# A nanobody against a glutathione S-transferase

A phenylalanine on one of the target's helices was the most distinctive residue of this site, an aromatic ring approached by both CDR2 and CDR3 of the starting binder. The target was a glutathione S-transferase from Actinomycetota, and the binder was a 117-residue nanobody. All structures and effects on binding described here came from computation, and none was measured.

Target sequence: MTTSTPILHITERSLWEAARARGTYEMSTRGRTLQEEGFIHCSTRAQLPRTAAFYEGVDDLVVLVVDPSRLDAPVKYEAAKPGGEEFPHVYGPIPVDAVVDVETWD

Starting nanobody: EVQLVESGGGLVQPGGSLRLSCAASGGTSNIHAMGWFRQAPGKEREFVAAILWFDGHTAYADSVKGRFTISADNSKNTAYLQMNSLKPEDTAVYYCAKYRGYEPEDWGQGTLVTVSS

Folding the sequences together gives this model.
Amino acid sequence: MTTSTPILHITERSLWEAARARGTYEMSTRGRTLQEEGFIHCSTRAQLPRTAAFYEGVDDLVVLVVDPSRLDAPVKYEAAKPGGEEFPHVYGPIPVDAVVDVETWD
Amino acid sequence: EVQLVESGGGLVQPGGSLRLSCAASGGTSNIHAMGWFRQAPGKEREFVAAILWFDGHTAYADSVKGRFTISADNSKNTAYLQMNSLKPEDTAVYYCAKYRGYEPEDWGQGTLVTVSS
Repeated sequence: MTTSTPILHITERSLWEAARARGTYEMSTRGRTLQEEGFIHCSTRAQLPRTAAFYEGVDDLVVLVVDPSRLDAPVKYEAAKPGGEEFPHVYGPIPVDAVVDVETWD
Repeated sequence: EVQLVESGGGLVQPGGSLRLSCAASGGTSNIHAMGWFRQAPGKEREFVAAILWFDGHTAYADSVKGRFTISADNSKNTAYLQMNSLKPEDTAVYYCAKYRGYEPEDWGQGTLVTVSS
């Protein structure tokens, strides 16, 4: 199977399980929805440990492995300010079928 | 445009304590988190601690866990870094950052902390 570089999203298992029941995942940064943020914040594999720092002490975390080719919404690599580190942002819901693997984060 | 002003840096002996403050003013309605980074001479800026504005959840670099405590007063748009049990390797310029999402968006000008035996 040909894949583009996957993008990763760390989240709580309970949020993932709720998304599986609905068919789409719509949470972004911790405590904020897609609607509140405007996009779903994701990471490359190399970036993930820095994002995970915001989940220190939170139990039962998972990493959603997203195939960008299965997304309906655009993916944009963006920084918070010019010259900053660019992170993948998904500008719409992530269909559960776009999540090709779910890894445990510990 | 948000403005971040750090204070509280100085010279301290090993084992001593300092408390840093970072007051945010201007465009403060979009704060997701506030945090502290530090940069020693000849090294890259490194993460120290962050606090989520939404619920007060904290994150720390391993090198400071148990010694440093970040806290916030949302009514004053101010974050604090209590630094205890200071070591010479904590010597650095400490920068406050305002986060948008998980990324530092805006930075203060820094406050120097020197830990000298």

Numbering runs sequentially along each chain, with no antibody scheme. The ring was the target's Phe54, distinct from the binder's own Phe54. Nearby, the target offered Arg30 on a loop, along with His41, Tyr55 and Glu56. A script chose the substitutions, and each candidate was built on and compared with the current lead, initially the starting nanobody.

## CDR3 and the surface around target His41

The first candidate was His57→Arg + Tyr102→Phe. Binder His57 had hydrogen-bonded to the target's Arg30 and Glu56 backbone. Tyr102 had lain against target Thr29, Arg30, His41, Thr51 and Phe54, hydrogen-bonding to Tyr55 and the Arg30 backbone. The variant was predicted to bind worse, and it could not be placed reliably on the target. Losing the tyrosine hydroxyl or bringing a positive charge up to Arg30 could each explain that.

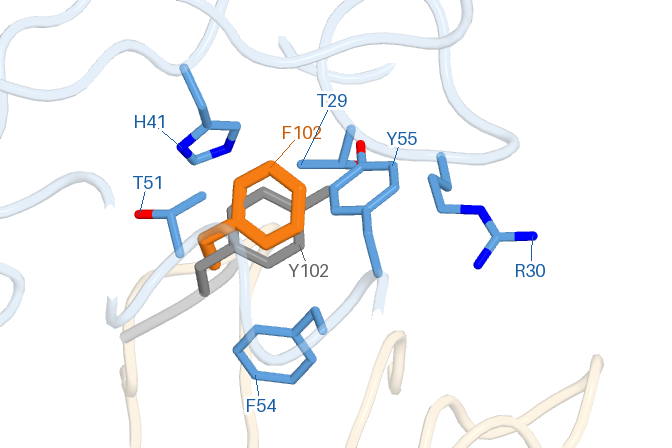
Binder Tyr102→Phe among target Thr29, Arg30, His41, Thr51, Phe54 and Tyr55, with the old side chain gray, the new one orange and target residues blue. Each close-up shows one of several predicted models, with close polar atoms joined by dashes; only those that persist from model to model count as bonds in the text.

Next came Thr58→Gly + Tyr102→Asp + Glu103→Asp. Besides the tyrosine, this replaced a threonine that grazed target Glu56 and a glutamate that hydrogen-bonded to target His41 and rested on Phe87. The substitutions weakened predicted binding and left no dependable pose. Aspartate is too short to cover the surface that tyrosine did, though the other changes may have contributed.

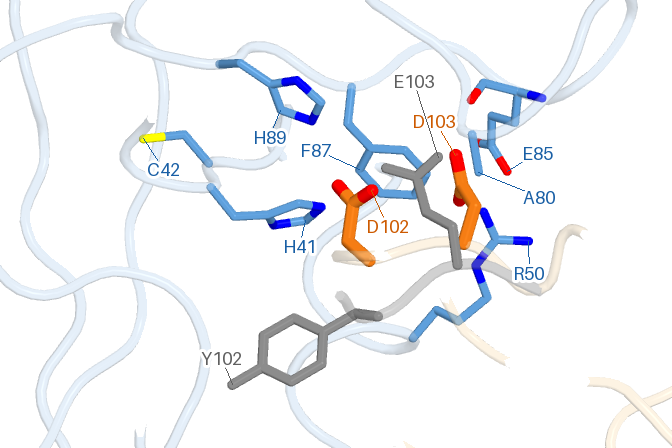
Tyr102→Asp + Glu103→Asp laid onto the earlier design's pose, near target His41, Arg50, Glu85 and Phe87.

Thr58→Ile + Arg100→Phe changed two peripheral residues, which had only brushed target Glu56 and Phe39, respectively. The computed consequence for complex formation was a loss, with the binding geometry uncertain. Such faint original contacts did not explain the result.

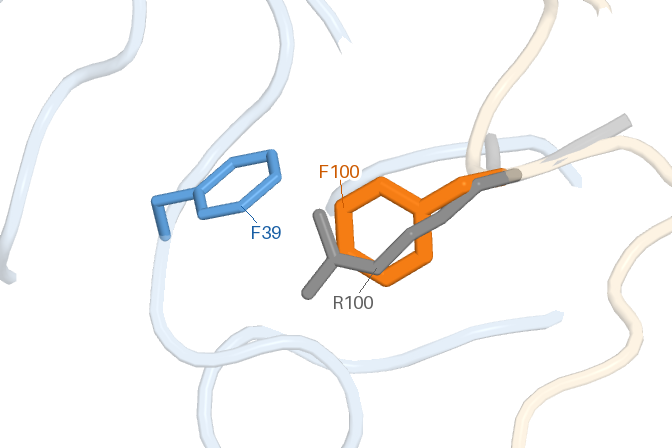
Binder Arg100→Phe beside target Phe39.

In Leu52→Pro + Gly101→Lys + Tyr102→Asp, the tyrosine was replaced together with a leucine that lay on target Arg30 and Phe54 and a glycine that skimmed target Thr29 and Glu37. The modelled complex was looser than the current lead's and had no settled arrangement. Proline may have distorted CDR2, and the tyrosine's packing was presumably missed.

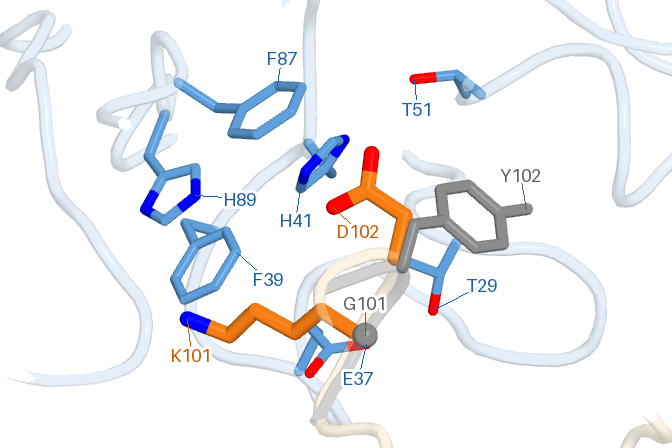
Gly101→Lys + Tyr102→Asp laid onto the earlier design's pose, near target Thr29, Glu37, His41 and Thr51.

## The loop bearing target Arg30

His32→Phe + Glu105→Asp altered both flanks of the interface. Binder His32 had hydrogen-bonded to the target's Arg30 backbone and leaned on Arg32, while the backbone of Glu105 had bonded to target Lys81. This candidate was expected to bind about as tightly as the current lead, and it was not kept. The new phenylalanine touched target Thr29, Arg32 and Phe54, and the aspartate touched Ala80 and Lys81. Added packing may have offset the lost hydrogen bonds.

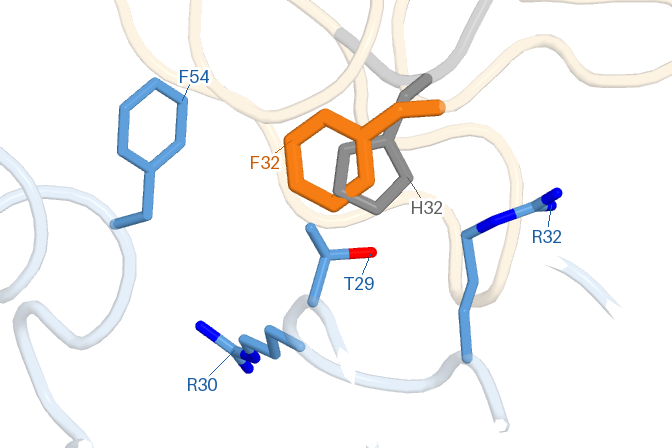
Binder His32→Phe with target Thr29, Arg30, Arg32 and Phe54.

Leu52→Trp stood alone, replacing the leucine that contacted target Arg30 and Phe54. The variant lost predicted affinity, and no convincing pose emerged. Here the cost belonged to a single substitution, and I suspect the bulky indole was hard to seat without disturbing its neighbours.

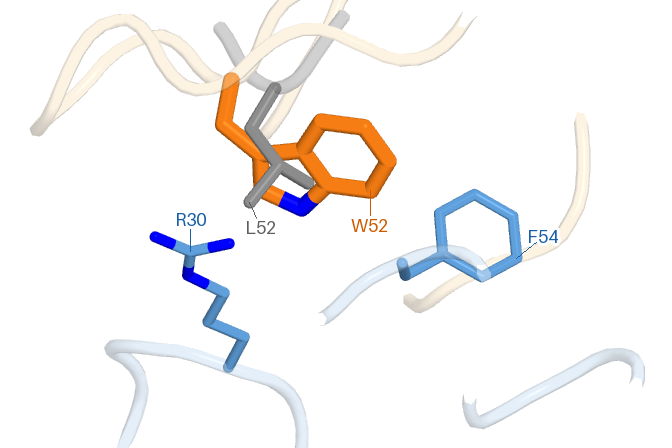
Binder Leu52→Trp with target Arg30 and Phe54.

Leu52→Glu + His57→Trp + Gly101→Ser changed both that leucine and the histidine linking target Arg30 to Glu56, as well as the glycine near target Glu37. By prediction it bound worse, with no trustworthy placement. Glutamate might have paired with Arg30, but it would also have put a charge against the target's Phe54 ring. The individual effects could not be separated.

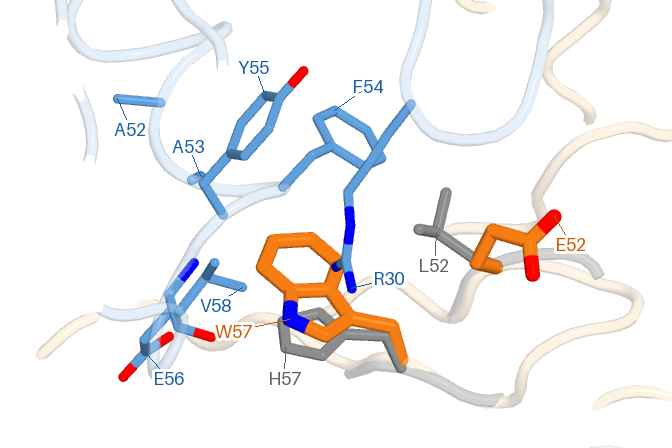
Leu52→Glu + His57→Trp laid onto the earlier design's pose, near target Arg30, Phe54, Tyr55 and Glu56.

## The ring of target Phe54

His57→Val + Tyr99→Ile removed the same hydrogen-bonding histidine and a CDR3 tyrosine that rested on target Phe54. The pair weakened binding in the model, and the pose became doubtful. Valine cannot make the histidine's side-chain hydrogen bonds, and isoleucine, branched close to the backbone, may have met the ring poorly.

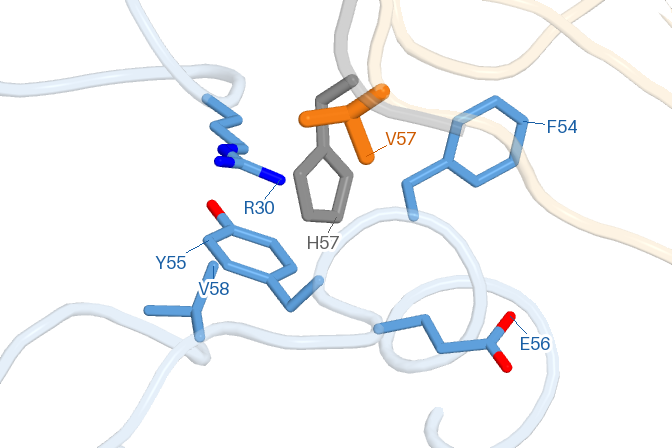
Binder His57→Val with target Arg30, Phe54, Tyr55, Glu56 and Val58.

Ala50→Leu + Tyr102→Met replaced a small residue against target Phe54 and the tyrosine that reached from that ring to target Arg30 and Tyr55. For complex formation this meant a predicted loss, and the nanobody's position was unresolved. Leucine may have crowded the ring, while methionine offered neither an aromatic face nor a hydroxyl.

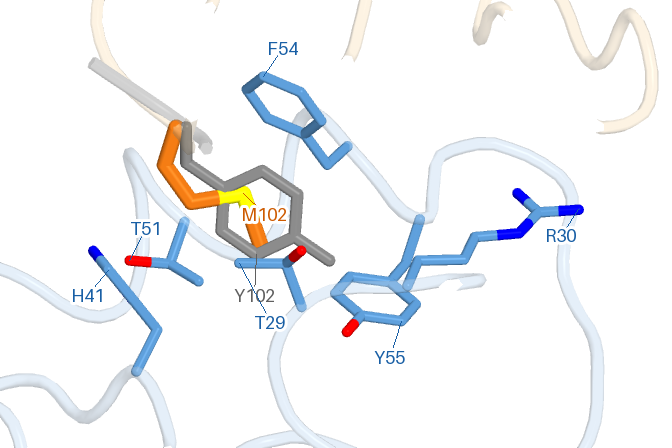
Binder Tyr102→Met among target Thr29, Arg30, His41, Thr51, Phe54 and Tyr55.

Tyr99→Met changed only the other CDR3 tyrosine lying on target Phe54. The computed complex was tighter, and this candidate became the current lead. Methionine kept the contact with the ring, and the backbone of binder Gly101 gained a hydrogen bond to target His41. Meanwhile, binder Leu52 lost touch with the ring and Glu105 lost its bond to target Lys81. A slimmer, flexible side chain probably let CDR3 settle differently.

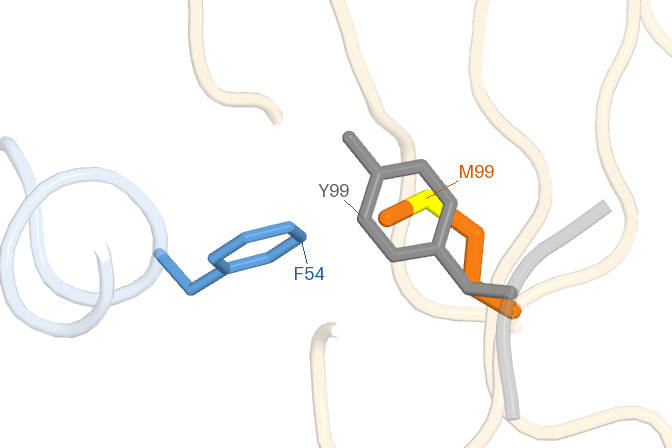
Binder Tyr99→Met against target Phe54.

## CDR1 and CDR2 between target Arg30 and Phe54

On that background came Asn30→Ser + Leu52→Phe. The backbone of binder Asn30 had hydrogen-bonded to target Arg32, and Leu52 now touched only target Arg30. The candidate was predicted to bind far less tightly than the current lead, and it yielded no reliable pose. Serine can make the same backbone bond, so the contacts offered no clear explanation.

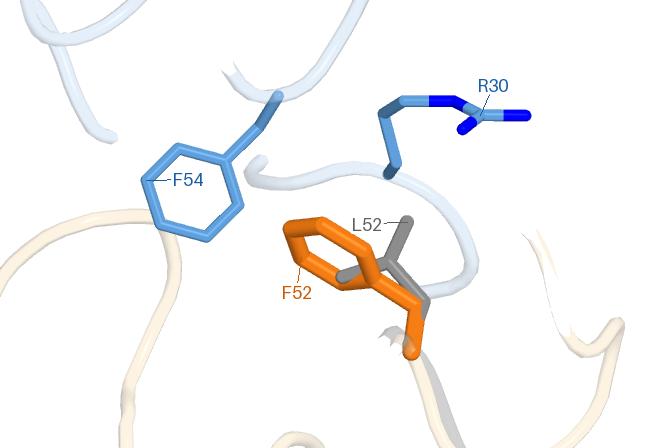
Binder Leu52→Phe laid onto the earlier design's pose, beside target Arg30 and Phe54.

Leu52→Phe + Trp53→Leu + Arg100→Ala put the same phenylalanine in different company. Leu52 had rested on target Arg30, Trp53 had made no lasting contact, and Arg100 had by now settled against target Phe39. The variant gained predicted affinity and took over as the current lead. Binder Phe52 reached both Arg30 and Phe54 of the target, while Leu53 and Ala100 made no consistent contact and the Gly101 bond to target His41 disappeared. An aromatic ring suits both an arginine and another ring, but given the preceding candidate, its value may have depended on the accompanying substitutions.

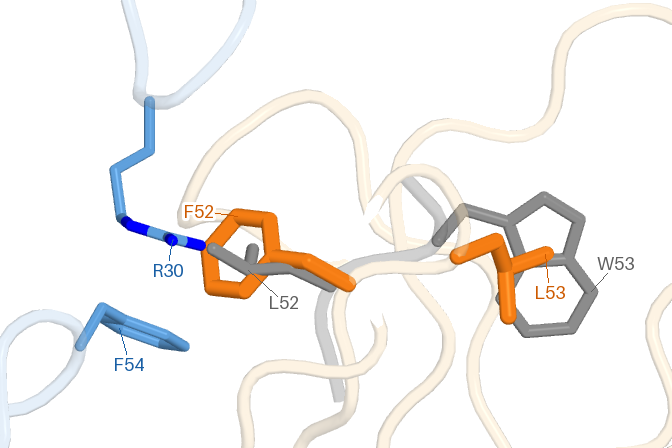
Binder Leu52→Phe + Trp53→Leu with target Arg30 and Phe54.

Ala33→Leu + Ala59→Pro replaced two alanines, the first without a stable target contact and the second now touching target Phe54. The variant bound far better in the calculation and became the current lead. Leu33 and Pro59 both lay against the ring. Binder His57 added contacts with target Gly57 and Val58, while binder Asn30 lost its bond to target Arg32. Leucine plausibly filled space beside the ring and proline may have stiffened the end of CDR2, but neither was tested alone.

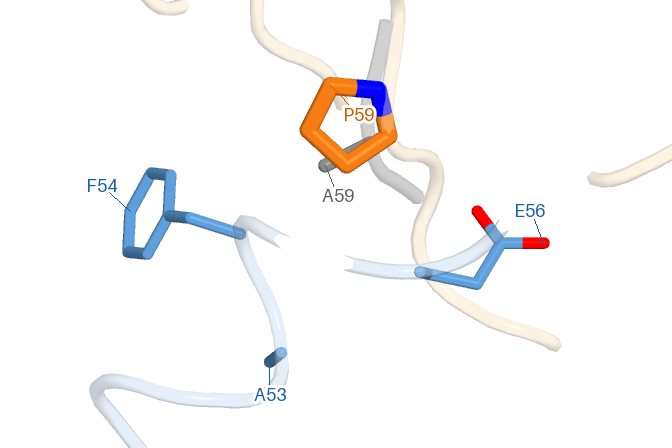
Binder Ala59→Pro near target Ala53, Phe54 and Glu56.

## Target Arg30, Tyr55 and the adjoining rim

Phe54→Thr + His57→Trp + Tyr102→Leu exchanged three of the binder's rings. Its Phe54 had covered target Arg30 and Gly31. His57 had touched target Arg30, Gly57 and Val58 and bonded to the Glu56 backbone, and Tyr102 had still bonded to target Tyr55 and the Arg30 backbone. The substitutions greatly weakened predicted binding, leaving no credible pose. All three residues had engaged Arg30, so their joint replacement probably undid the fit around it.

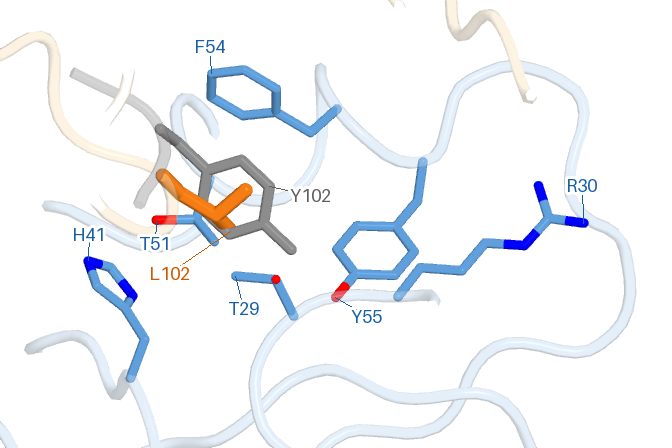
Binder Tyr102→Leu among target Thr29, Arg30, His41, Thr51, Phe54 and Tyr55.

Gly101→Ser + Tyr102→Val replaced the tyrosine and the adjacent glycine, which had lightly touched target Thr29, Glu37 and His41. The modelled result was a large loss in complex formation. Serine hydrogen-bonded to target Glu37 and lay against His41, and binder Glu103 picked up target Ala80. Valine, however, reached only target Thr51 and Phe54. The new contacts apparently could not make up for the tyrosine's hydrogen bonds and broad packing.

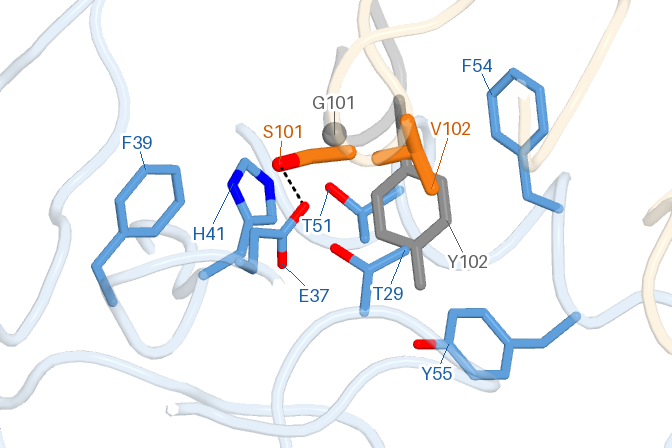
Binder Gly101→Ser + Tyr102→Val with target Thr29, Glu37, His41, Thr51, Phe54 and Tyr55.

Leu33→Ile + Phe52→Trp + Glu103→Asp involved two residues on target Phe54, with Phe52 also on Arg30. Glu103 had formed a salt bridge with target Arg50 and rested on Phe87, although it sat close to the like-charged Glu85. The computed complex was far looser than the current lead's. Isoleucine no longer held the ring, and the shorter aspartate lost the salt bridge and touched only target Ala80.

Trp52 kept both contacts and bonded to the target's Arg30 backbone, so an indole could fit here, though perhaps at its neighbours' expense. Binder Phe54 came off target Arg30 and Gly31, and His57 moved its backbone-directed hydrogen bond from target Glu56 to Phe54. Any of these changes could have contributed.

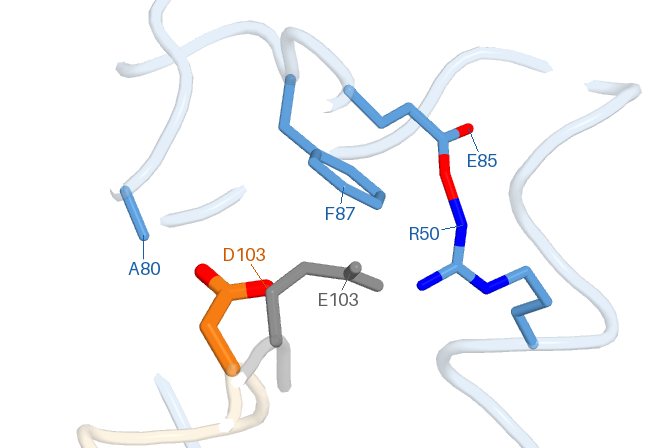
Binder Glu103→Asp near target Arg50, Ala80, Glu85 and Phe87.

## The whole interface

The best design was the thirteenth candidate, carrying Ala33→Leu + Leu52→Phe + Trp53→Leu + Ala59→Pro + Tyr99→Met + Arg100→Ala. It was predicted to bind far better than the starting nanobody, with a confidently modelled interface.

Final nanobody: EVQLVESGGGLVQPGGSLRLSCAASGGTSNIHLMGWFRQAPGKEREFVAAIFLFDGHTPYADSVKGRFTISADNSKNTAYLQMNSLKPEDTAVYYCAKMAGYEPEDWGQGTLVTVSS

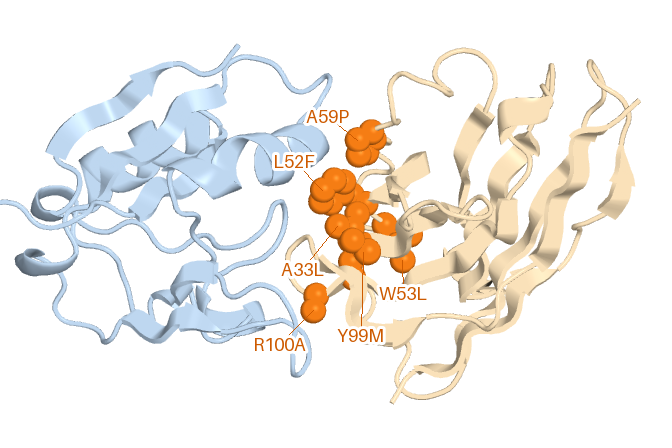
The final complex, with the target pale blue, the binder pale orange and the side chains that differ from the start as orange spheres.

The predictions favored a close, nonpolar enclosure around target Phe54, made by binder Leu33, Phe47, Ala50, Phe52, Pro59, Met99 and Tyr102. Shape seemed to matter more than bulk, since single substitutions favored methionine over tyrosine at 99 and leucine over tryptophan at 52.

Around target Arg30, the favored design placed the binder's Phe52, Phe54 and His57 rings, with Asp55 supplying a salt bridge. Tyr102 provided both a broad face and hydrogen bonds to the Arg30 backbone and target Tyr55. At the edges, binder Lys65 paired with target Glu56, and Glu103 had the length to reach target Arg50.

The predictions argued against tryptophan at binder position 52 and, less directly, against shortening Glu103 or replacing His57 or Tyr102. Every candidate that changed one of those last three fared worse, although each carried other substitutions too. Overall, the models favored keeping those polar contacts while fitting hydrophobic side chains snugly around the target's phenylalanine.